# Designing a minibinder for a DUF488 family protein

A tryptophan on one of the target's helices sits in the middle of this binding site, with a strand beside it and charged residues around it. The target is a DUF488 family protein, or possibly one domain of it, from an unclassified Cellulomonas. The binder is a helical minibinder of 63 residues.

Target sequence: MRKLGNVLGWGYEGRTVEEMLATLRTWETTTVVDVRLNPVSRKPGFSRKSLAAALQQAGIQYVHLKALGNPTDNRAGFAVPDSPQADAAHARFNEEVLGTSEADAALKQIENLAECGAVVLLCFESSASCCHRSLVMDALQARALQTV

Starting binder: VPPGRRPLTLQDAIDYLRRRGIEGSERLIRRAYEKARRAYDEIASLTREEGEQYAALVLRRLQ

Predicted starting complex, target first:
Amino acid sequence: MRKLGNVLGWGYEGRTVEEMLATLRTWETTTVVDVRLNPVSRKPGFSRKSLAAALQQAGIQYVHLKALGNPTDNRAGFAVPDSPQADAAHARFNEEVLGTSEADAALKQIENLAECGAVVLLCFESSASCCHRSLVMDALQARALQTV
Amino acid sequence: VPPGRRPLTLQDAIDYLRRRGIEGSERLIRRAYEKARRAYDEIASLTREEGEQYAALVLRRLQ
């Protein structure tokens, strides 16, 4: 329960690095956790090295947690929330990604970072309901309830 | 006013807090909402979900 409000999500779909930085500043964000499996983008500034440099210049820590990434062929299933395709894609993510020891270690790292300040989970989709970051946040919430 | 840019409401913040299991007094929730609403109103690129997340963050900081 203690860390639930300190983890936020943000997606770069339809947005710029400048808009990201404005939001992160408003939230007084300390860490961005990149949850993309492959942190590459044709959008300027959102490939891993450029993103990390922009964040570092703003005084924000960048961490890439590949273990929380969504398989490339599982991304399309997230497009329509509350659909049979989304149900299948969510189940696959929960089993194949969140079920691993690597994901457990990554979730622990996020919990530790969230003790130090606001942590933002970054991926592409503007809406969390269309992105695997919503399942990562659900997993963090479930873990917090277990430690009460 | 762009399609889908409806105001962030107190009920939106309350619903989000319940979904996330985040507790607070009615007074503190209202204070957190008001700060999040102002940010949402001032920053056109924020989504309603992001406004809700900010309300939760502010509530945490008030407690």

All structures and outcomes here are computed by a model, and none is measured in an experiment.

The tryptophan is the target's W27. The binder's helix 3 runs across it, with E50, Y54 and L57 against its side chain. The loop before helix 3 rests on the same target helix, while helix 1 reaches the target's M137, D138 and Q141. Every swap is made in the binder, and each variant is built on, and compared with, the best design so far.

## 1. Q53→Y

Q53→Y, in helix 3, is predicted to impair binding severely. The glutamine lies against the target's strand at L8 and G9 and hydrogen-bonds to the G9 backbone. With tyrosine, the model cannot place the binder reliably. A rigid ring is probably too bulky for this spot and poorly shaped to replace the amide's bond.

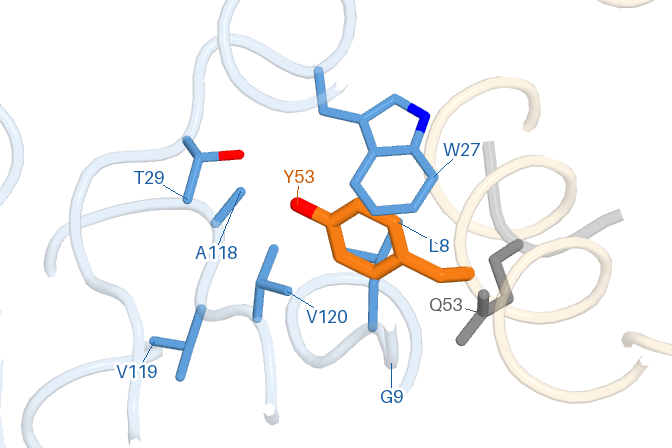
Q53→Y laid onto the earlier pose near the target's L8, G9 and W27, with the old side chain gray, the new one orange and target residues blue. Here and below, any dashes link polar atoms that lie close in one sampled model; the description keeps to bonds found in a majority of the models.

## 2. A56→H

With A56→H, also in helix 3, the binder is predicted to bind more weakly. Alanine only grazes the target's G5, whereas histidine presses against it. Meanwhile, in helix 1, R19 loses its backbone hydrogen bond to the target's Q141, and R20 loses its contacts with M137 and D138. The ring may nudge the binder out of position.

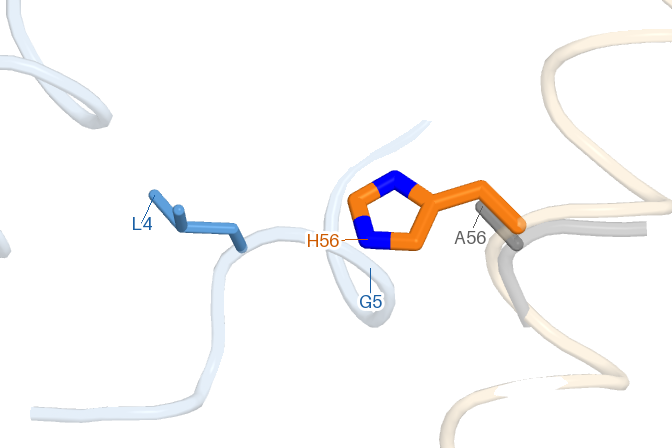
A56→H beside the target's L4 and G5.

## 3. E50→R

The modelled interface deteriorates sharply with E50→R. This helix 3 glutamate rests against the target's W10 and W27 and forms a salt bridge with its R15. The arginine variant has no dependable docked structure, plausibly because it brings a longer, positive side chain up to another positive charge.

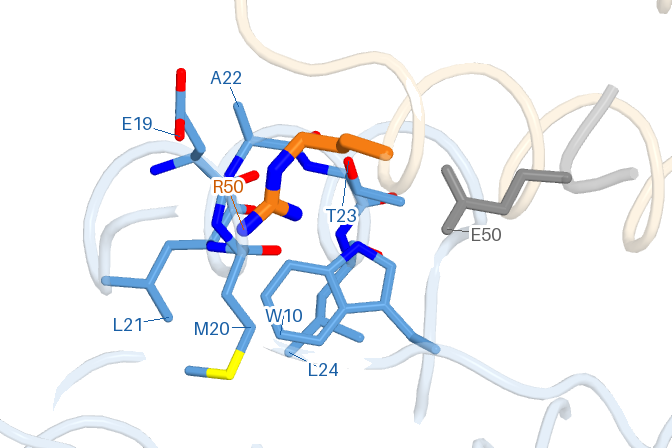
E50→R laid onto the earlier pose, near the target's W10, E19 and T23.

## 4. E50→Y

E50→Y is predicted to bind far more weakly, and the binder's placement is uncertain. An aromatic ring might seem a good neighbour for the target's tryptophans, but it needs more room than glutamate and has no charge to offer the target's R15.

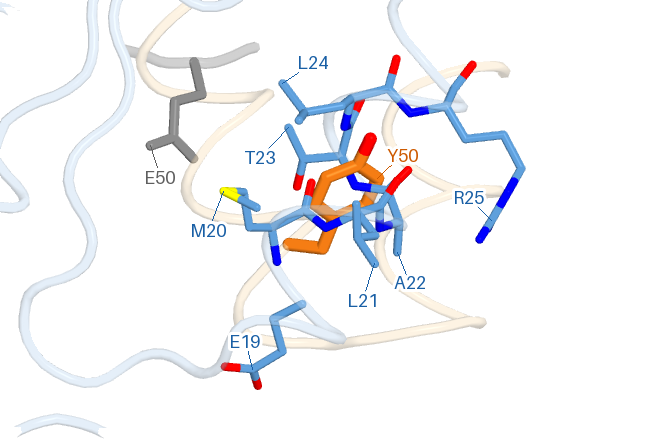
E50→Y laid onto the earlier pose, beside the target's helix from E19 to R25.

## 5. Q53→V + Y54→L

Together, Q53→V + Y54→L are predicted to impair binding greatly, leaving no trustworthy complex. In the starting design, Y54 of helix 3 covers the target's T26 and W27 and hydrogen-bonds to the T26 backbone. Leucine cannot make that side-chain bond, and valine cannot make glutamine's bond to the target's G9. Either swap, or both, could be responsible.

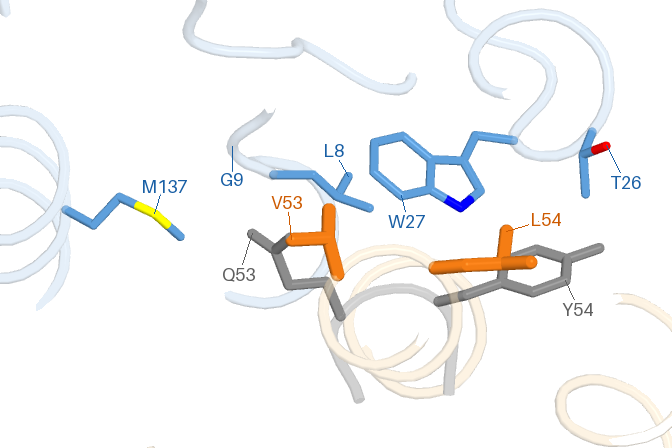
Q53→V + Y54→L laid onto the earlier pose, near the target's L8, G9, T26 and W27.

## 6. Y54→F

Y54→F leaves predicted binding about the same. Phenylalanine keeps the ring against the target's T26 and W27 but gives up the hydrogen bond, and the binder's E50 loses contact with the target's W10. The hydroxyl appears dispensable, which suggests that packing is this position's main job. The starting design remains the best design so far.

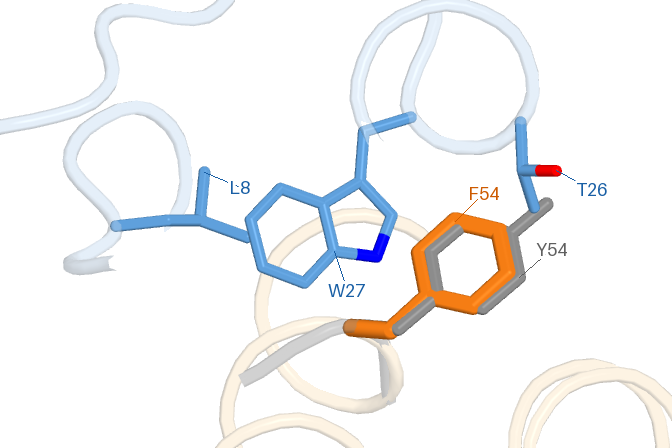
Y54→F with the target's L8, T26 and W27.

## 7. E50→Q

Predicted binding falls steeply with E50→Q, and the model settles on no convincing arrangement. Glutamine has nearly the size and shape of glutamate but is neutral. Bulk can hardly explain this result, so the likely cause is the lost charge pairing with the target's R15.

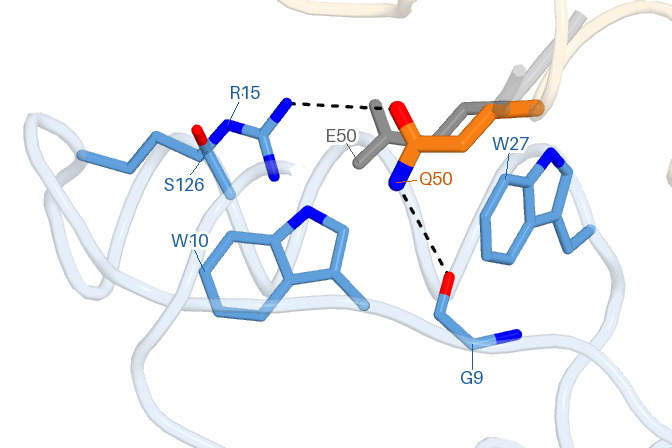
E50→Q among the target's W10, R15 and W27.

## 8. I43→L

I43→L, in the loop before helix 3, is predicted to bind more tightly. Isoleucine touches the target's T26, whereas leucine reaches A22, one turn earlier on that helix. Both side chains are hydrophobic and equal in size, so leucine's branching farther from the backbone may simply fit this surface better. The swap is carried forward.

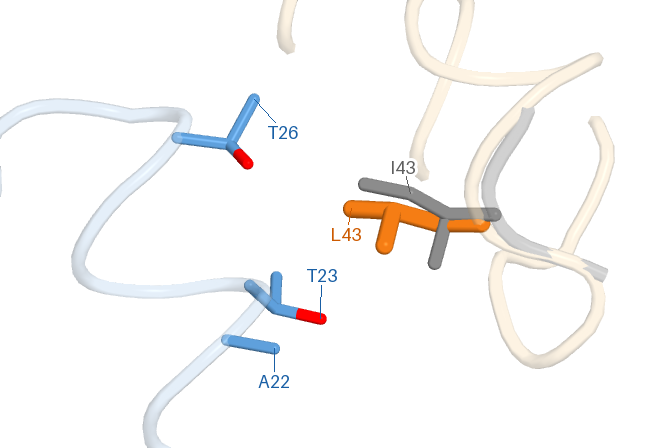
I43→L against the target's A22, T23 and T26.

## 9. E50→Q + Q53→M

The pair E50→Q + Q53→M is predicted to weaken binding drastically, with no reliable placement of the binder. The swaps remove the charge facing the target's R15 and the amide that bonds to its G9. Because E50→Q has a similar effect alone, we learn little about methionine except that it offers no rescue.

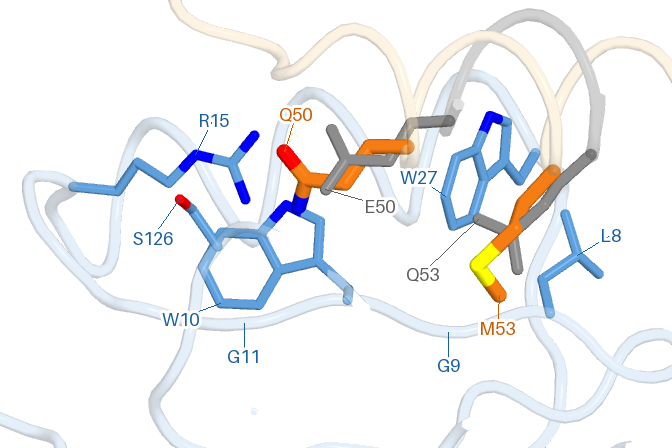
E50→Q + Q53→M laid onto the earlier pose, near the target's G9, W10, R15 and W27.

## 10. E50→S

E50→S makes the modelled interface deteriorate greatly. Serine still touches the target's W27 but loses W10 and the salt bridge to R15. The binder's L43 also comes away from the target's A22, and its Q53 stops packing against G9. A new hydrogen bond from the binder's E49 to the target's S127 does not compensate. A small polar group seems no substitute for the charge.

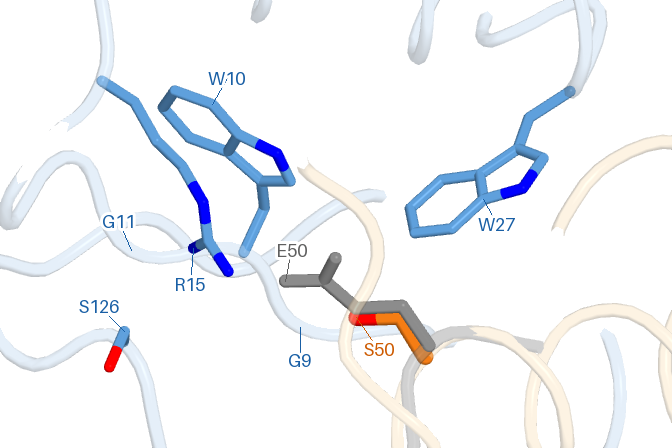
E50→S with the target's W10, R15 and W27.

## 11. L46→E + Q53→M

With L46→E + Q53→M, the binder is predicted to bind much more weakly, and its position cannot be established. L46, in the loop before helix 3, ordinarily rests on the target's T23. Glutamate puts a charge at that packing contact, while methionine lacks the amide that bonds to the target's G9. Neither swap is tested alone, so their effects cannot be separated.

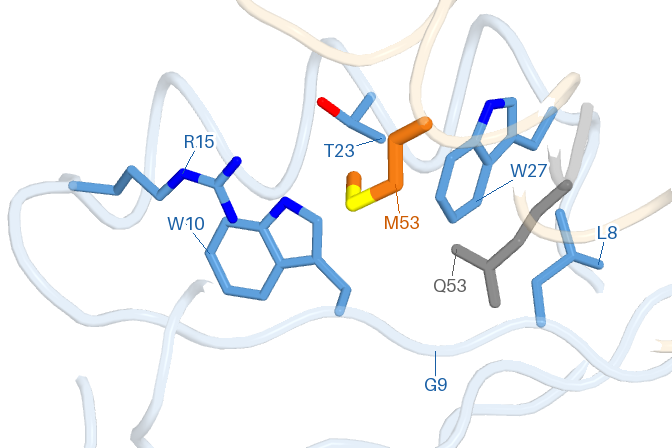
Q53→M laid onto the earlier pose, near the target's L8, G9 and W27.

## 12. Y16→L + I22→S

Y16→L + I22→S is predicted to impair binding heavily. Y16, in helix 1, just brushes the target's M137, and I22, in the following loop, sits against the target's L4. Neither replacement keeps a steady contact. The binder's R19 and R20 also lose hydrogen bonds to the target's Q141, and R20 loses its salt bridge with D138. The original hydrophobic side chains may hold this edge in place, though their separate roles are unresolved.

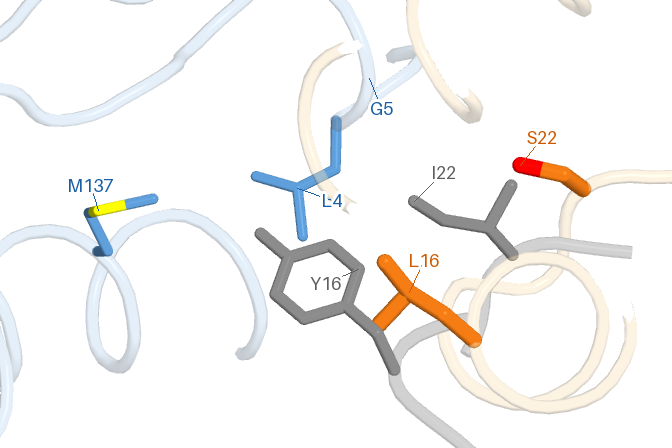
Y16→L + I22→S near the target's L4, G5 and M137.

## 13. P3→L + E50→D

The modelled interface improves with P3→L + E50→D. Position 3, in the binder's N-terminal loop, has no steady target contact before or after. The shorter aspartate keeps the salt bridge to the target's R15 and the contact with W27, but no longer touches W10. The binder's S45 also loses its backbone hydrogen bond to R15. These contacts do not explain the gain, and neither swap can be credited alone. Both are carried forward.

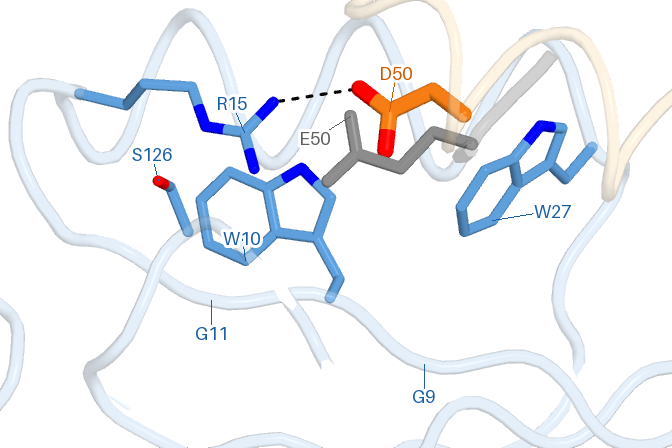
E50→D among the target's W10, R15 and W27.

## 14. D50→S

D50→S is predicted to bind far more weakly. Serine retains the contact with the target's W27 but loses the salt bridge to R15, and the binder's Q53 again stops packing against the target's G9. Since aspartate and serine are both short, the comparison points once more to charge.

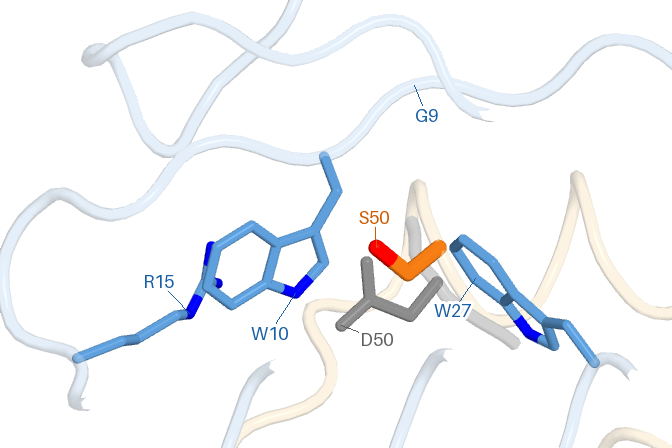
D50→S with the target's G9, W10, R15 and W27.

## 15. A56→E

A56→E has little effect on predicted binding and is not kept. Glutamate gives up alanine's faint contact with the target's G5. Elsewhere, the binder's Q53 gains contact with the target's W27, L57 leaves A118, and R20 leaves M137 and D138. Those R20 contacts also disappear with A56→H, so their loss alone probably does not explain that earlier result. Histidine may differ because it presses on the target while glutamate stays clear.

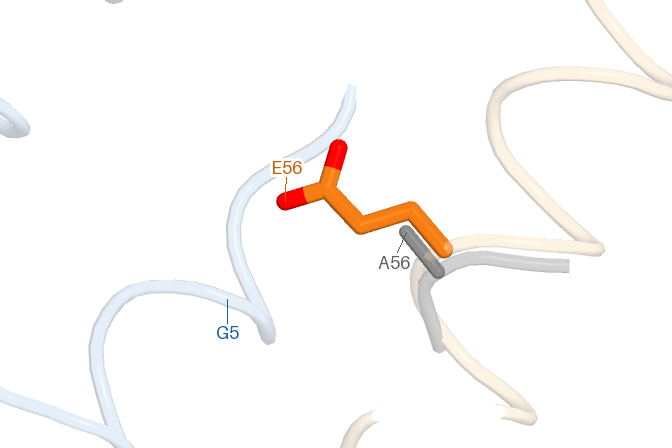
A56→E near the target's G5.

## 16. R60→N

R60→N, near the end of helix 3, is predicted to improve binding. In the best design so far, arginine hydrogen-bonds to the backbone of the target's R2 and lies against N6. Asparagine instead packs against G5 and hydrogen-bonds to N6. A short, neutral amide may suit these nearby partners better than a long cation does, especially with the target's R2 and K3 close by. The swap is carried forward.

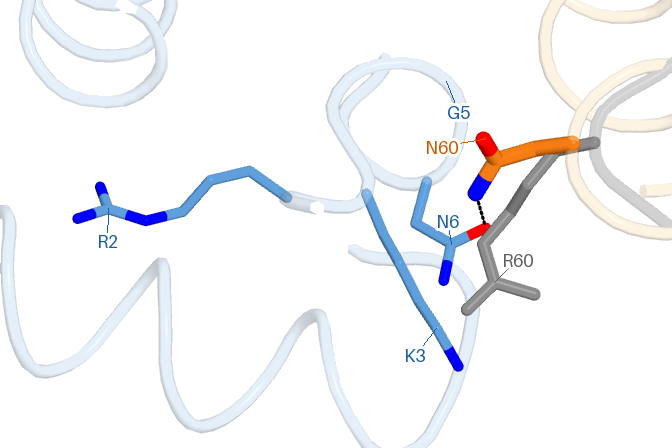
R60→N beside the target's R2, K3, G5 and N6.

## 17. L17→V + R18→K

Predicted binding is essentially unchanged by L17→V + R18→K. Neither helix 1 position has a steady target contact, before or after, and each swap preserves the side chain's general chemistry. The pair is not kept.

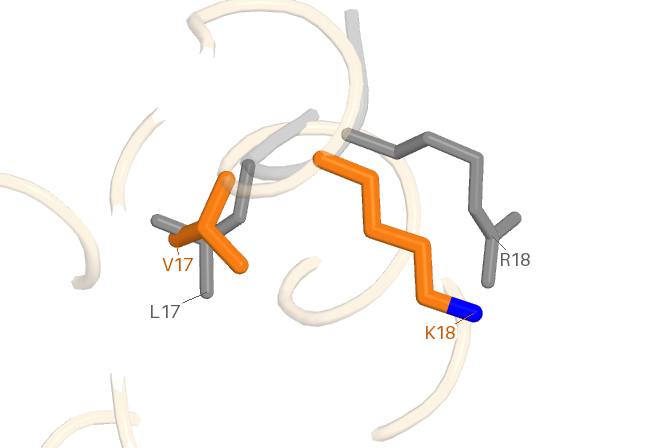
L17→V + R18→K, with no target residue close enough to be drawn.

## 18. L46→M

With L46→M, the modelled interface holds about level. Leucine rests on the target's T23, while the longer, more flexible methionine reaches T26 and W27. One hydrophobic contact seems to replace another of similar value, and leucine stays.

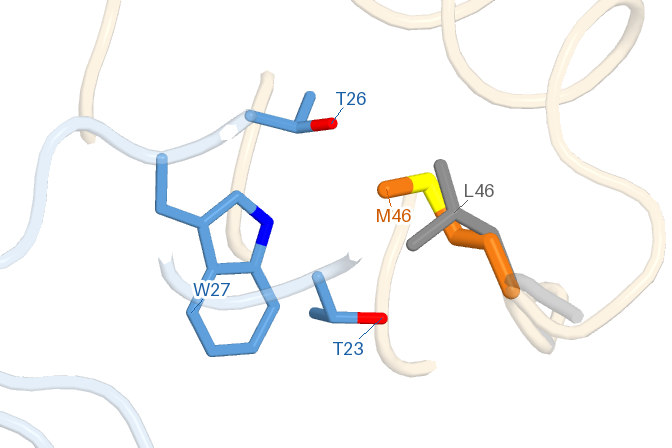
L46→M with the target's T23, T26 and W27.

## 19. G4→D + E34→A

G4→D + E34→A is predicted to bind about as tightly as the best design so far. The swaps add a negative charge to the binder's N-terminal loop and remove one from helix 2. Neither position contacts the target steadily in either design, which fits the outcome. The pair is not kept.

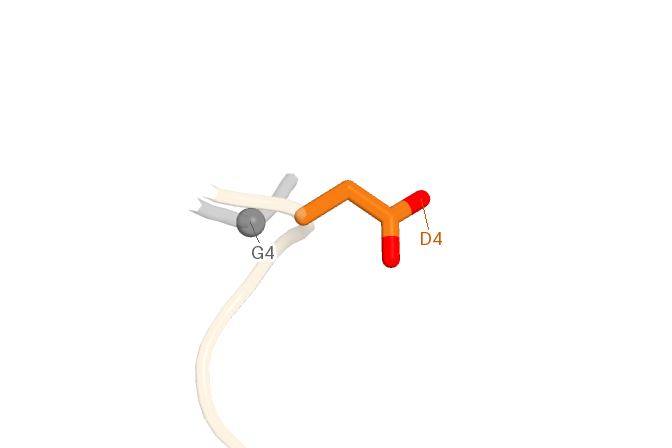
G4→D, with no target residue close enough to be drawn.

## What the target wants from a binder

The best design overall comes from variant 16 and carries P3→L + I43→L + E50→D + R60→N. It is predicted to bind far more tightly than the starting design, and its interface is modelled with confidence.

Final binder: VPLGRRPLTLQDAIDYLRRRGIEGSERLIRRAYEKARRAYDELASLTREDGEQYAALVLNRLQ

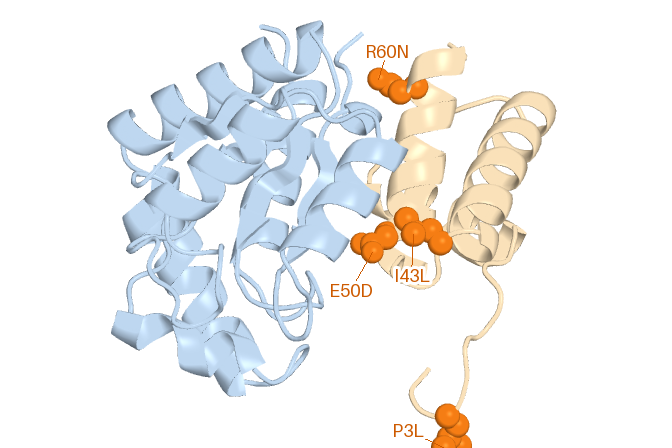
The final complex, with the target pale blue, the binder pale orange and the side chains that differ from the start as orange spheres.

The predictions favor, above all, an acidic side chain at binder position 50, paired with the target's R15 and lying against W27. Aspartate and glutamate both serve. Along the same helix, they favor glutamine at 53, bonded to the target's G9 backbone, and asparagine at 60, bonded to its N6. Tyrosine and phenylalanine do about equally well at 54, over the target's T26 and W27. In the preceding loop, they favor leucine at 43 and accept leucine or methionine at 46.

Other contacts belong to the final model but are never tested by a swap. The binder's L57 fills the space among the target's N6, L8, W27 and A118, its E49 pairs with the target's R133, and its R61 bonds to the W27 backbone. At the helix 1 edge, the binder's R19 and R20 hydrogen-bond to the target's Q141, and R20 pairs with D138.

The predictions argue against a neutral or positive residue at binder position 50, tyrosine at 53 and histidine at 56. They also argue against shrinking the binder's Y16 and I22 together, which removes their packing on the target's M137 and L4.